# Side-chain changes in a minibinder against bacterial single-stranded DNA-binding protein

The target was a bacterial single-stranded DNA-binding protein, which coats exposed DNA during replication and repair. Its site consisted mostly of β-strands and adjoining loops, where aromatic and aliphatic side chains lay among basic ones.

Target sequence: MSVNKVILVGNVGKDPEVKHLENDLSLARFPLATSERFKNKQGERTERTEWHNVVVWRGLAKVVEDYVKKGSQLYIEGRIQTRKYQDRDGNDRYSTEIVADNMQMLDRKGSADNSNQGKAAPSAAQEPAPSSDYNSQPDEEDLPF

The starting design was a 91-residue minibinder that met this surface with two helices.

Starting sequence: SARELREMLKFLKRYIRKLRRRKREVERELAAARAAGGPAGRREVRRLLRELDELIPEISNFEAQYRQFYRRYQEALAREAAAAGGGHHHQ

The predicted pose of the binder on its target:
């Protein structure tokens, strides 16, 4: 007995890719950024961003096609899948995706100000990138994992 | 629902077969382009390798999706069978 459940709230990293298969089957794919703020051992605020590859199907894909773009804030429920495959040269590759079962646009439900502000509320997602190499080890020391 | 998932799986399987067929065609064309050689052959090889680089991960992705939805379909089928046996009447 096990559980495979993912719940994310984050911002879309770039405009979704939409694919229309035969017989009206559609899917959409997009990266979703989530950010955490925490204090390291020195009490300094540190921010870390995690990127998730999200896939949505059928009706959700239509909503994504019509309404979701770079910067959109979304609530996602789904399952995580990791797969291994070999590329053309025989090298192992790994791909991890979140397959969404449910999605809600937060910009349209009272998070519109955040969407209009762009990156303001999840300004943690401004991630200048961890070019915060100035403190290359603190995350490991501060993370329980 | 089981019915909706079954229809989705049908189209996914058909699309995966289409991708696999194209991959085999690309592999045959690649062998022919390499045998032909010359500037035109080398140009064709590059084109075909680019297509192959797109096909391989795409096939893998759709196969993984198919397996995931197949499990969901079996779960839905079991739930609907249990519900029907539990008190669903009707003819």
């Amino acid at each position: 007995m096990s559980v495979n459940k993912v719940i994310l709230v984050g911002n879309v990293g770039k405009d979704p890719e939409v694919k229309h298969l035969e017989n009206d089957l559609s899917l959409a794919r997009f990266p979703l950024a989530t950010s955490e703020r925490f204090k390291n051992k020195q009490g300094e605020r540190t921010e870390r961003t995690e990127w998730h590859n999200v896939v949505v199907w059928r009706g959700l894909a239509k909503v994504v096609e019509d309404y979701v773009k770079k910067g959109s804030q979304l609530y996602i429920e789904g399952r995580i899948q990791t797969r291994k495959y070999q590329d053309r040269d025989g090298n192992d590759r790994y791909s991890t995706e979140i397959v969404a079962d449910n999605m809600q646009m937060l910009d349209r439900k009272g998070s519109a100000d955040n969407s209009n502000q762009g990156k303001a509320a999840p300004s943690a997602a401004q991630e200048p990138a961890p070019s915060s190499d100035y403190n290359s080890q603190p995350d490991e020391e501060d993370l329980p994992f | 629902s089981a019915r909706e998932l079954r229809e989705m799986l049908k189209f996914l399987k058909r699309y995966i077969r289409k991708l696999r067929r194209r991959k085999r065609e690309v592999e045959r064309e690649l062998a022919a382009a390499r045998a032909a050689g010359g500037p035109a052959g080398r140009r064709e090889v590059r084109r075909l390798l680019r297509e192959l680089d797109e096909l391989i991960p795409e096939i893998s992705n759709f196969e993984a999706q198919y397996r995931q939805f197949y499990r969901r379909y079996q779960e839905a089928l079991a739930r609907e069978a249990a519900a029907a046996g539990g008190g669903h009447h009707h003819q």

Nothing was measured in a lab: structures and outcomes alike were computed. Each candidate was made from, and compared with, the best design so far, called the reference.

## The hydrophobic patch and its charged surroundings

The first candidate was M8V+F62R. Binder M8, on helix 1, had rested against target L25, W57 and R58, and binder F62, on helix 2, against target L27 and W57. Predicted binding was far weaker, and no reliable pose emerged. A shorter side chain and a new charge may both have suited this hydrophobic patch poorly, but their effects could not be separated.

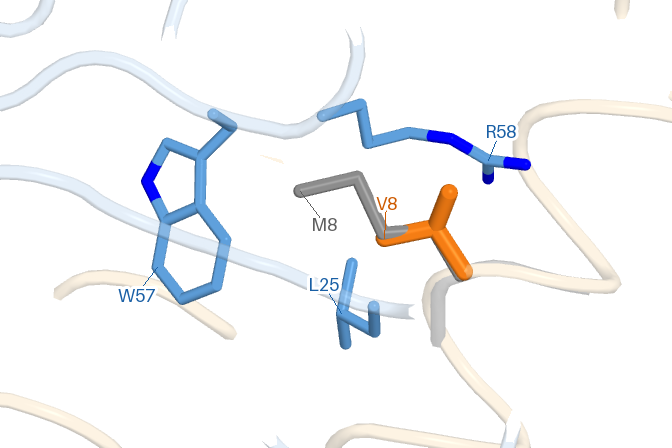
M8V beside target L25, W57 and R58, with the old side chain gray, the new one orange and target residues blue. Throughout, dashed lines are the polar contacts of just the one model drawn; the text follows the consensus of the predictions, so the two can differ.

L52F+E58Q altered helix 2, where L52 had touched target R88 and E58 had formed salt bridges with target K19 and R29. Computed binding went down sharply, leaving the binder's placement uncertain. Lost charge pairing was a plausible cause, as was the added bulk of phenylalanine.

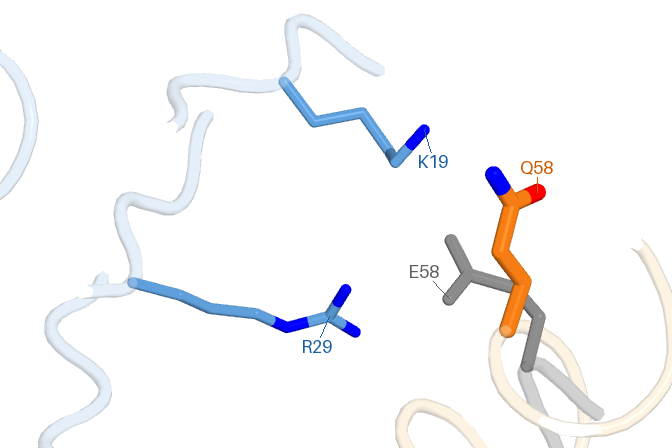
E58Q with target K19 and R29, laid onto the reference pose.

R72K replaced a helix 2 arginine that paired with target D101 and lay against the like-charged target R79. The change was expected to hurt, and it yielded no dependable pose. Since lysine kept the charge, arginine's reach or its broad guanidinium group may have mattered.

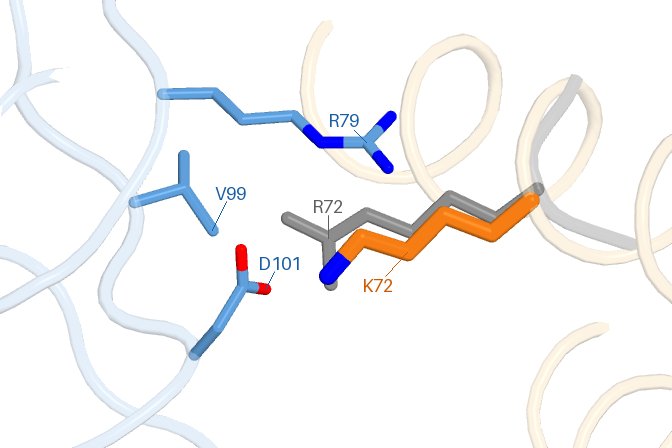
R72K among target R79, V99 and D101.

In L49Y, the original helix 2 leucine had leaned on target R88. Predicted binding was weaker. The complex was too uncertain for its contacts to explain why.

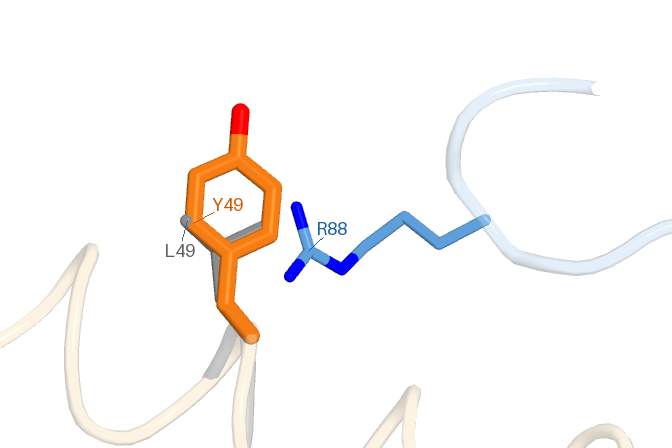
L49Y next to target R88.

L49E+Q68E changed that same leucine beside target R88, along with Q68, which touched target Q81 and V99 from farther along helix 2. The pair was predicted to be advantageous and became the reference. In a shifted pose, binder E49 kept the contact with target R88 and added a salt bridge, while binder E68 paired with target R79. Binder E63 and R67 also reached target F145. Matching acids to the target's arginines probably helped, though neither change was tested alone.

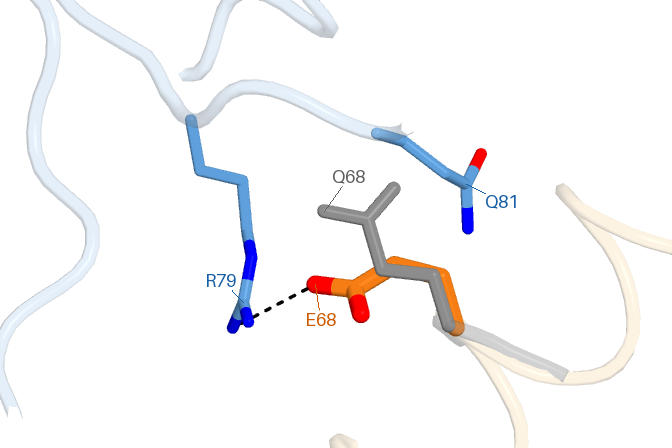
Q68E with target R79 and Q81, the old binder laid onto the new pose.

## Around target W57 and along helix 1

F69N exchanged a helix 2 ring that lay against target W57 for a small amide. Computed binding went down. Binder N69 made no lasting target contact, and binder Y66 lost its contact with target F145. Asparagine was probably too short and polar to cover the tryptophan.

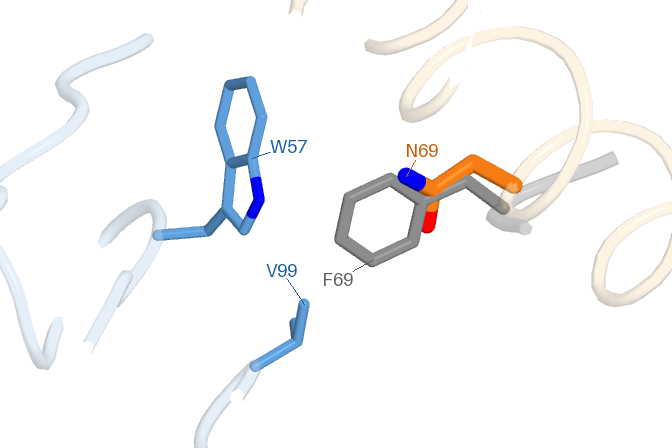
F69N near target W57 and V99.

F11H+E29Q altered helix 1, where F11 had touched target E22 and N23, and E29 had no persistent partner. The pair was predicted to be tolerated, with no clear gain, so the reference stayed. Binder H11 hydrogen-bonded to target N23 and lay against target L25, suggesting that a polar ring could also serve at this edge.

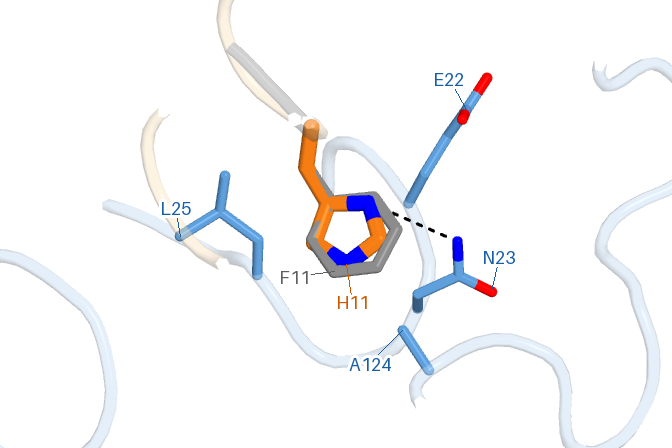
F11H with target E22, N23 and L25.

M8L changed only the binder methionine lying on target L25, W57 and R58. It was predicted to be damaging. Leucine touched target L25 alone, so its shorter, branched side chain apparently could not reach across to the tryptophan.

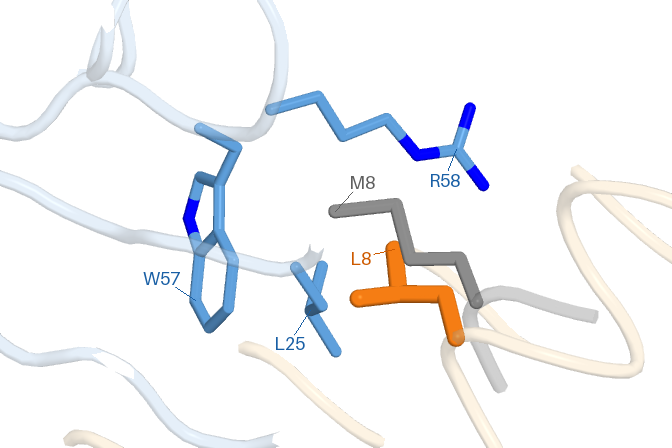
M8L facing target L25, W57 and R58.

E4K reversed the charge of a helix 1 residue that only grazed target R58. Predicted binding was much weaker, with no trustworthy pose. Repulsion from that arginine was a possible reason, since charges act beyond direct contact, but so slight a contact did not fully explain the loss.

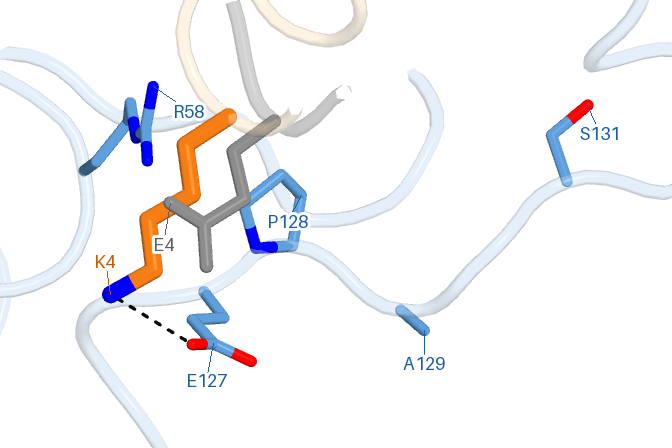
E4K near target R58, E127, P128, A129 and S131.

## The middle of helix 2 and neighbouring helix 1

N61F placed an aromatic ring midway along helix 2, where asparagine had hydrogen-bonded to target S95. Computed binding went up greatly, and this candidate became the reference, retaining L49E+Q68E. The pose shifted, with binder F61 settling against target R29, V55, E97, S132 and D133, and binder Y15 gaining a hydrogen bond to target K19. The ring probably filled a space between the strands and a target loop that asparagine had left open.

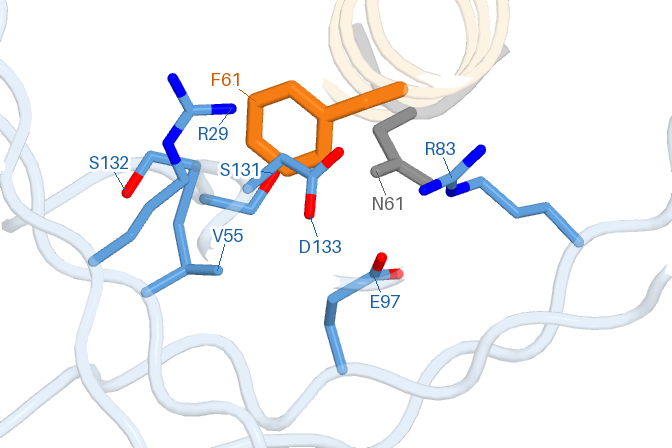
N61F among target R29, V55, R83, E97, S132 and D133.

M8F replaced the helix 1 methionine, which now touched target L25 and W57. Predicted binding was about the same, and the change was not kept. Although the pose moved, phenylalanine held both partners. Set beside the leucine result, this suggested that reaching target W57 mattered more than having methionine itself.

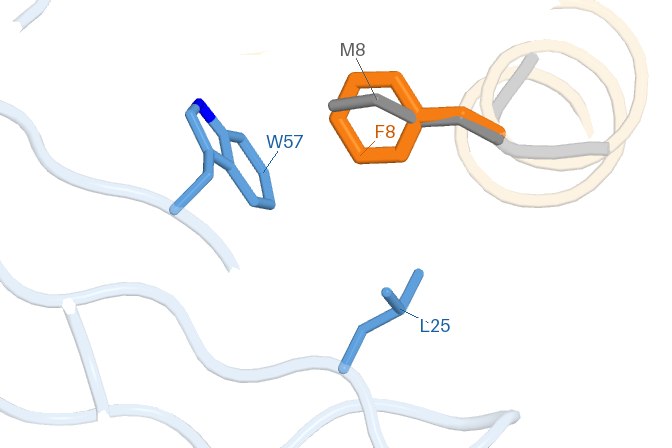
M8F with target L25 and W57.

F61I put a branched aliphatic side chain in place of the binder ring that contacted target R29, V55, E97, S132 and D133. This was expected to hurt. In a shifted pose, isoleucine touched only target R83 and E97. It seemed unable to span the same space, and new helix 1 contacts with target P138 and D142 did not make up the difference.

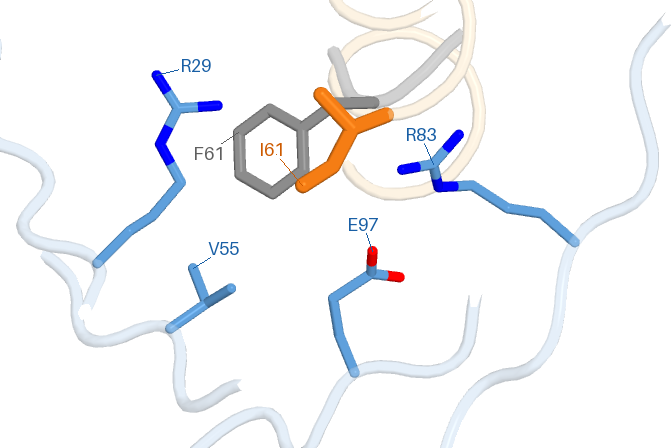
F61I beside target R29, V55, R83 and E97.

S60K+E68S changed two polar positions on helix 2. Binder S60 had hydrogen-bonded to target R83 and touched target Y85, while binder E68 had paired with target R79 and touched target Q81. Computed binding went down. Lysine kept only the contact with target Y85, and the new serine hydrogen-bonded to target Q81. Losing either interaction with an arginine could have been responsible, as could extra positive charge near a basic surface.

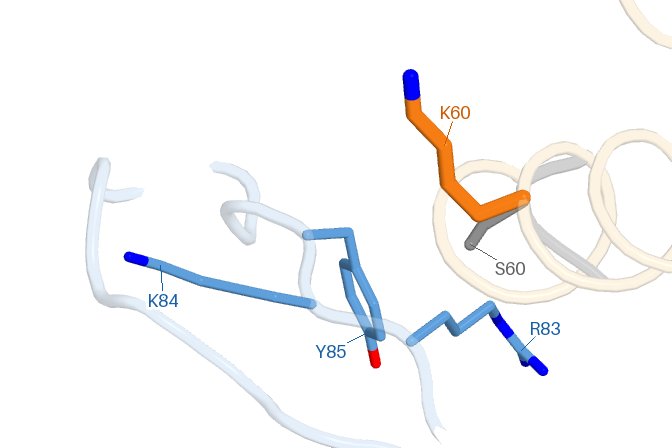
S60K alongside target R83, K84 and Y85.

F61V tried a smaller branched residue for the binder ring lodged among target R29, V55, E97, S132 and D133. Predicted binding was weaker. The pose moved and valine reached only target R83. As with isoleucine, hydrophobic character apparently fell short without the ring's size and flat face.

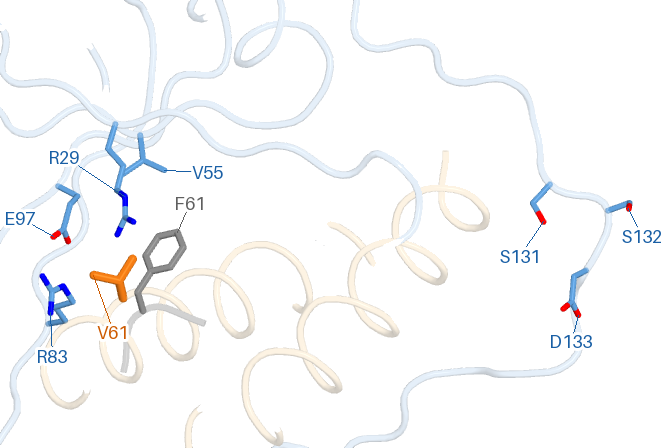
F61V with target R29, V55, R83, E97, S132 and D133.

F62M altered the adjacent binder ring, which lay against target K19, L27 and W57. The change was predicted to be tolerated but brought no gain, so F62 stayed. Methionine touched only target K19 in a shifted pose, and the contacts did not explain why giving up the others cost so little.

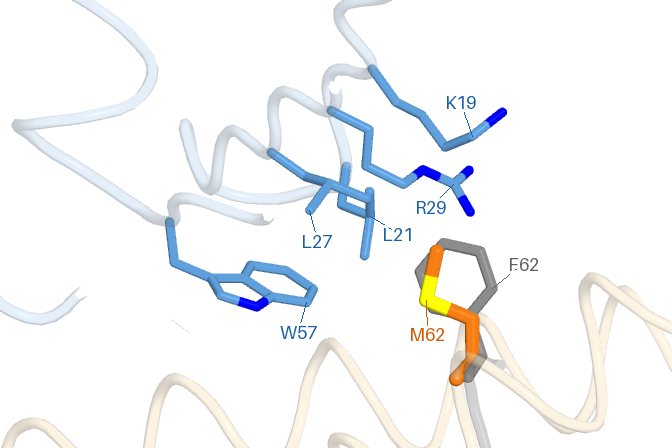
F62M among target K19, L21, L27, R29 and W57.

R14A trimmed a helix 1 arginine that formed a salt bridge with target E22. Computed binding held about level, and the reference was unchanged. The pose shifted and alanine had no stable target contact. The salt bridge may have contributed little, as is common where water competes for the charges.

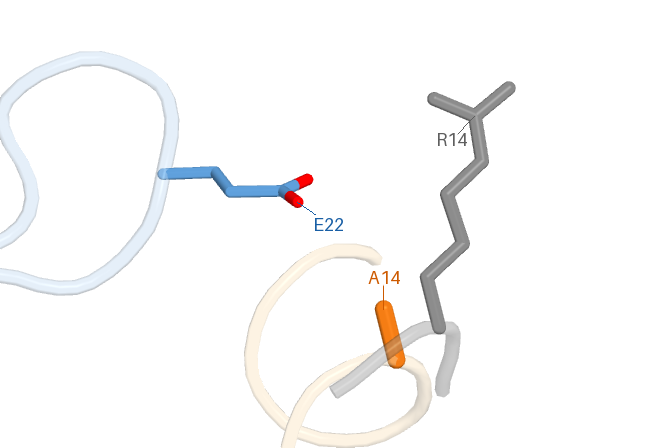
R14A next to target E22.

## The whole interface

The best design carried L49E+N61F+Q68E, and its predicted binding was far stronger than that of the starting design.

Final sequence: SARELREMLKFLKRYIRKLRRRKREVERELAAARAAGGPAGRREVRRLERELDELIPEISFFEAQYREFYRRYQEALAREAAAAGGGHHHQ

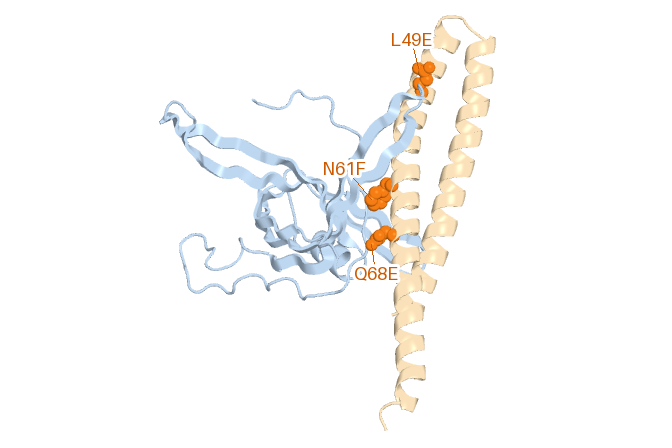
The final complex, with the target pale blue, the binder pale orange and the side chains of L49E+N61F+Q68E as orange spheres.

The predictions favored a hydrophobic center flanked by acids. The clearest preference was for a large aromatic side chain at binder position 61, where phenylalanine outperformed asparagine, isoleucine and valine. Target W57 was best covered by phenylalanine at binder position 69 and by methionine or phenylalanine at position 8.

Around that center, the favored design set binder E49 and D53 against target R88, binder E58 against target K19 and R29, and binder E68 against target R79, with binder S60 hydrogen-bonding to target R83. Support for these came from paired changes or, for D53, from the modelled structure alone. Glutamate at binder position 4 and arginine at 72 were each preferred to lysine, whereas positions 11, 14 and 62 accepted histidine, alanine and methionine, respectively.

The predictions argued against shrinking the binder's rings at 61 and 69, and against leucine at 8 or tyrosine at 49. They also disfavored removing acids or adding positive charge where the binder faced the target's basic residues.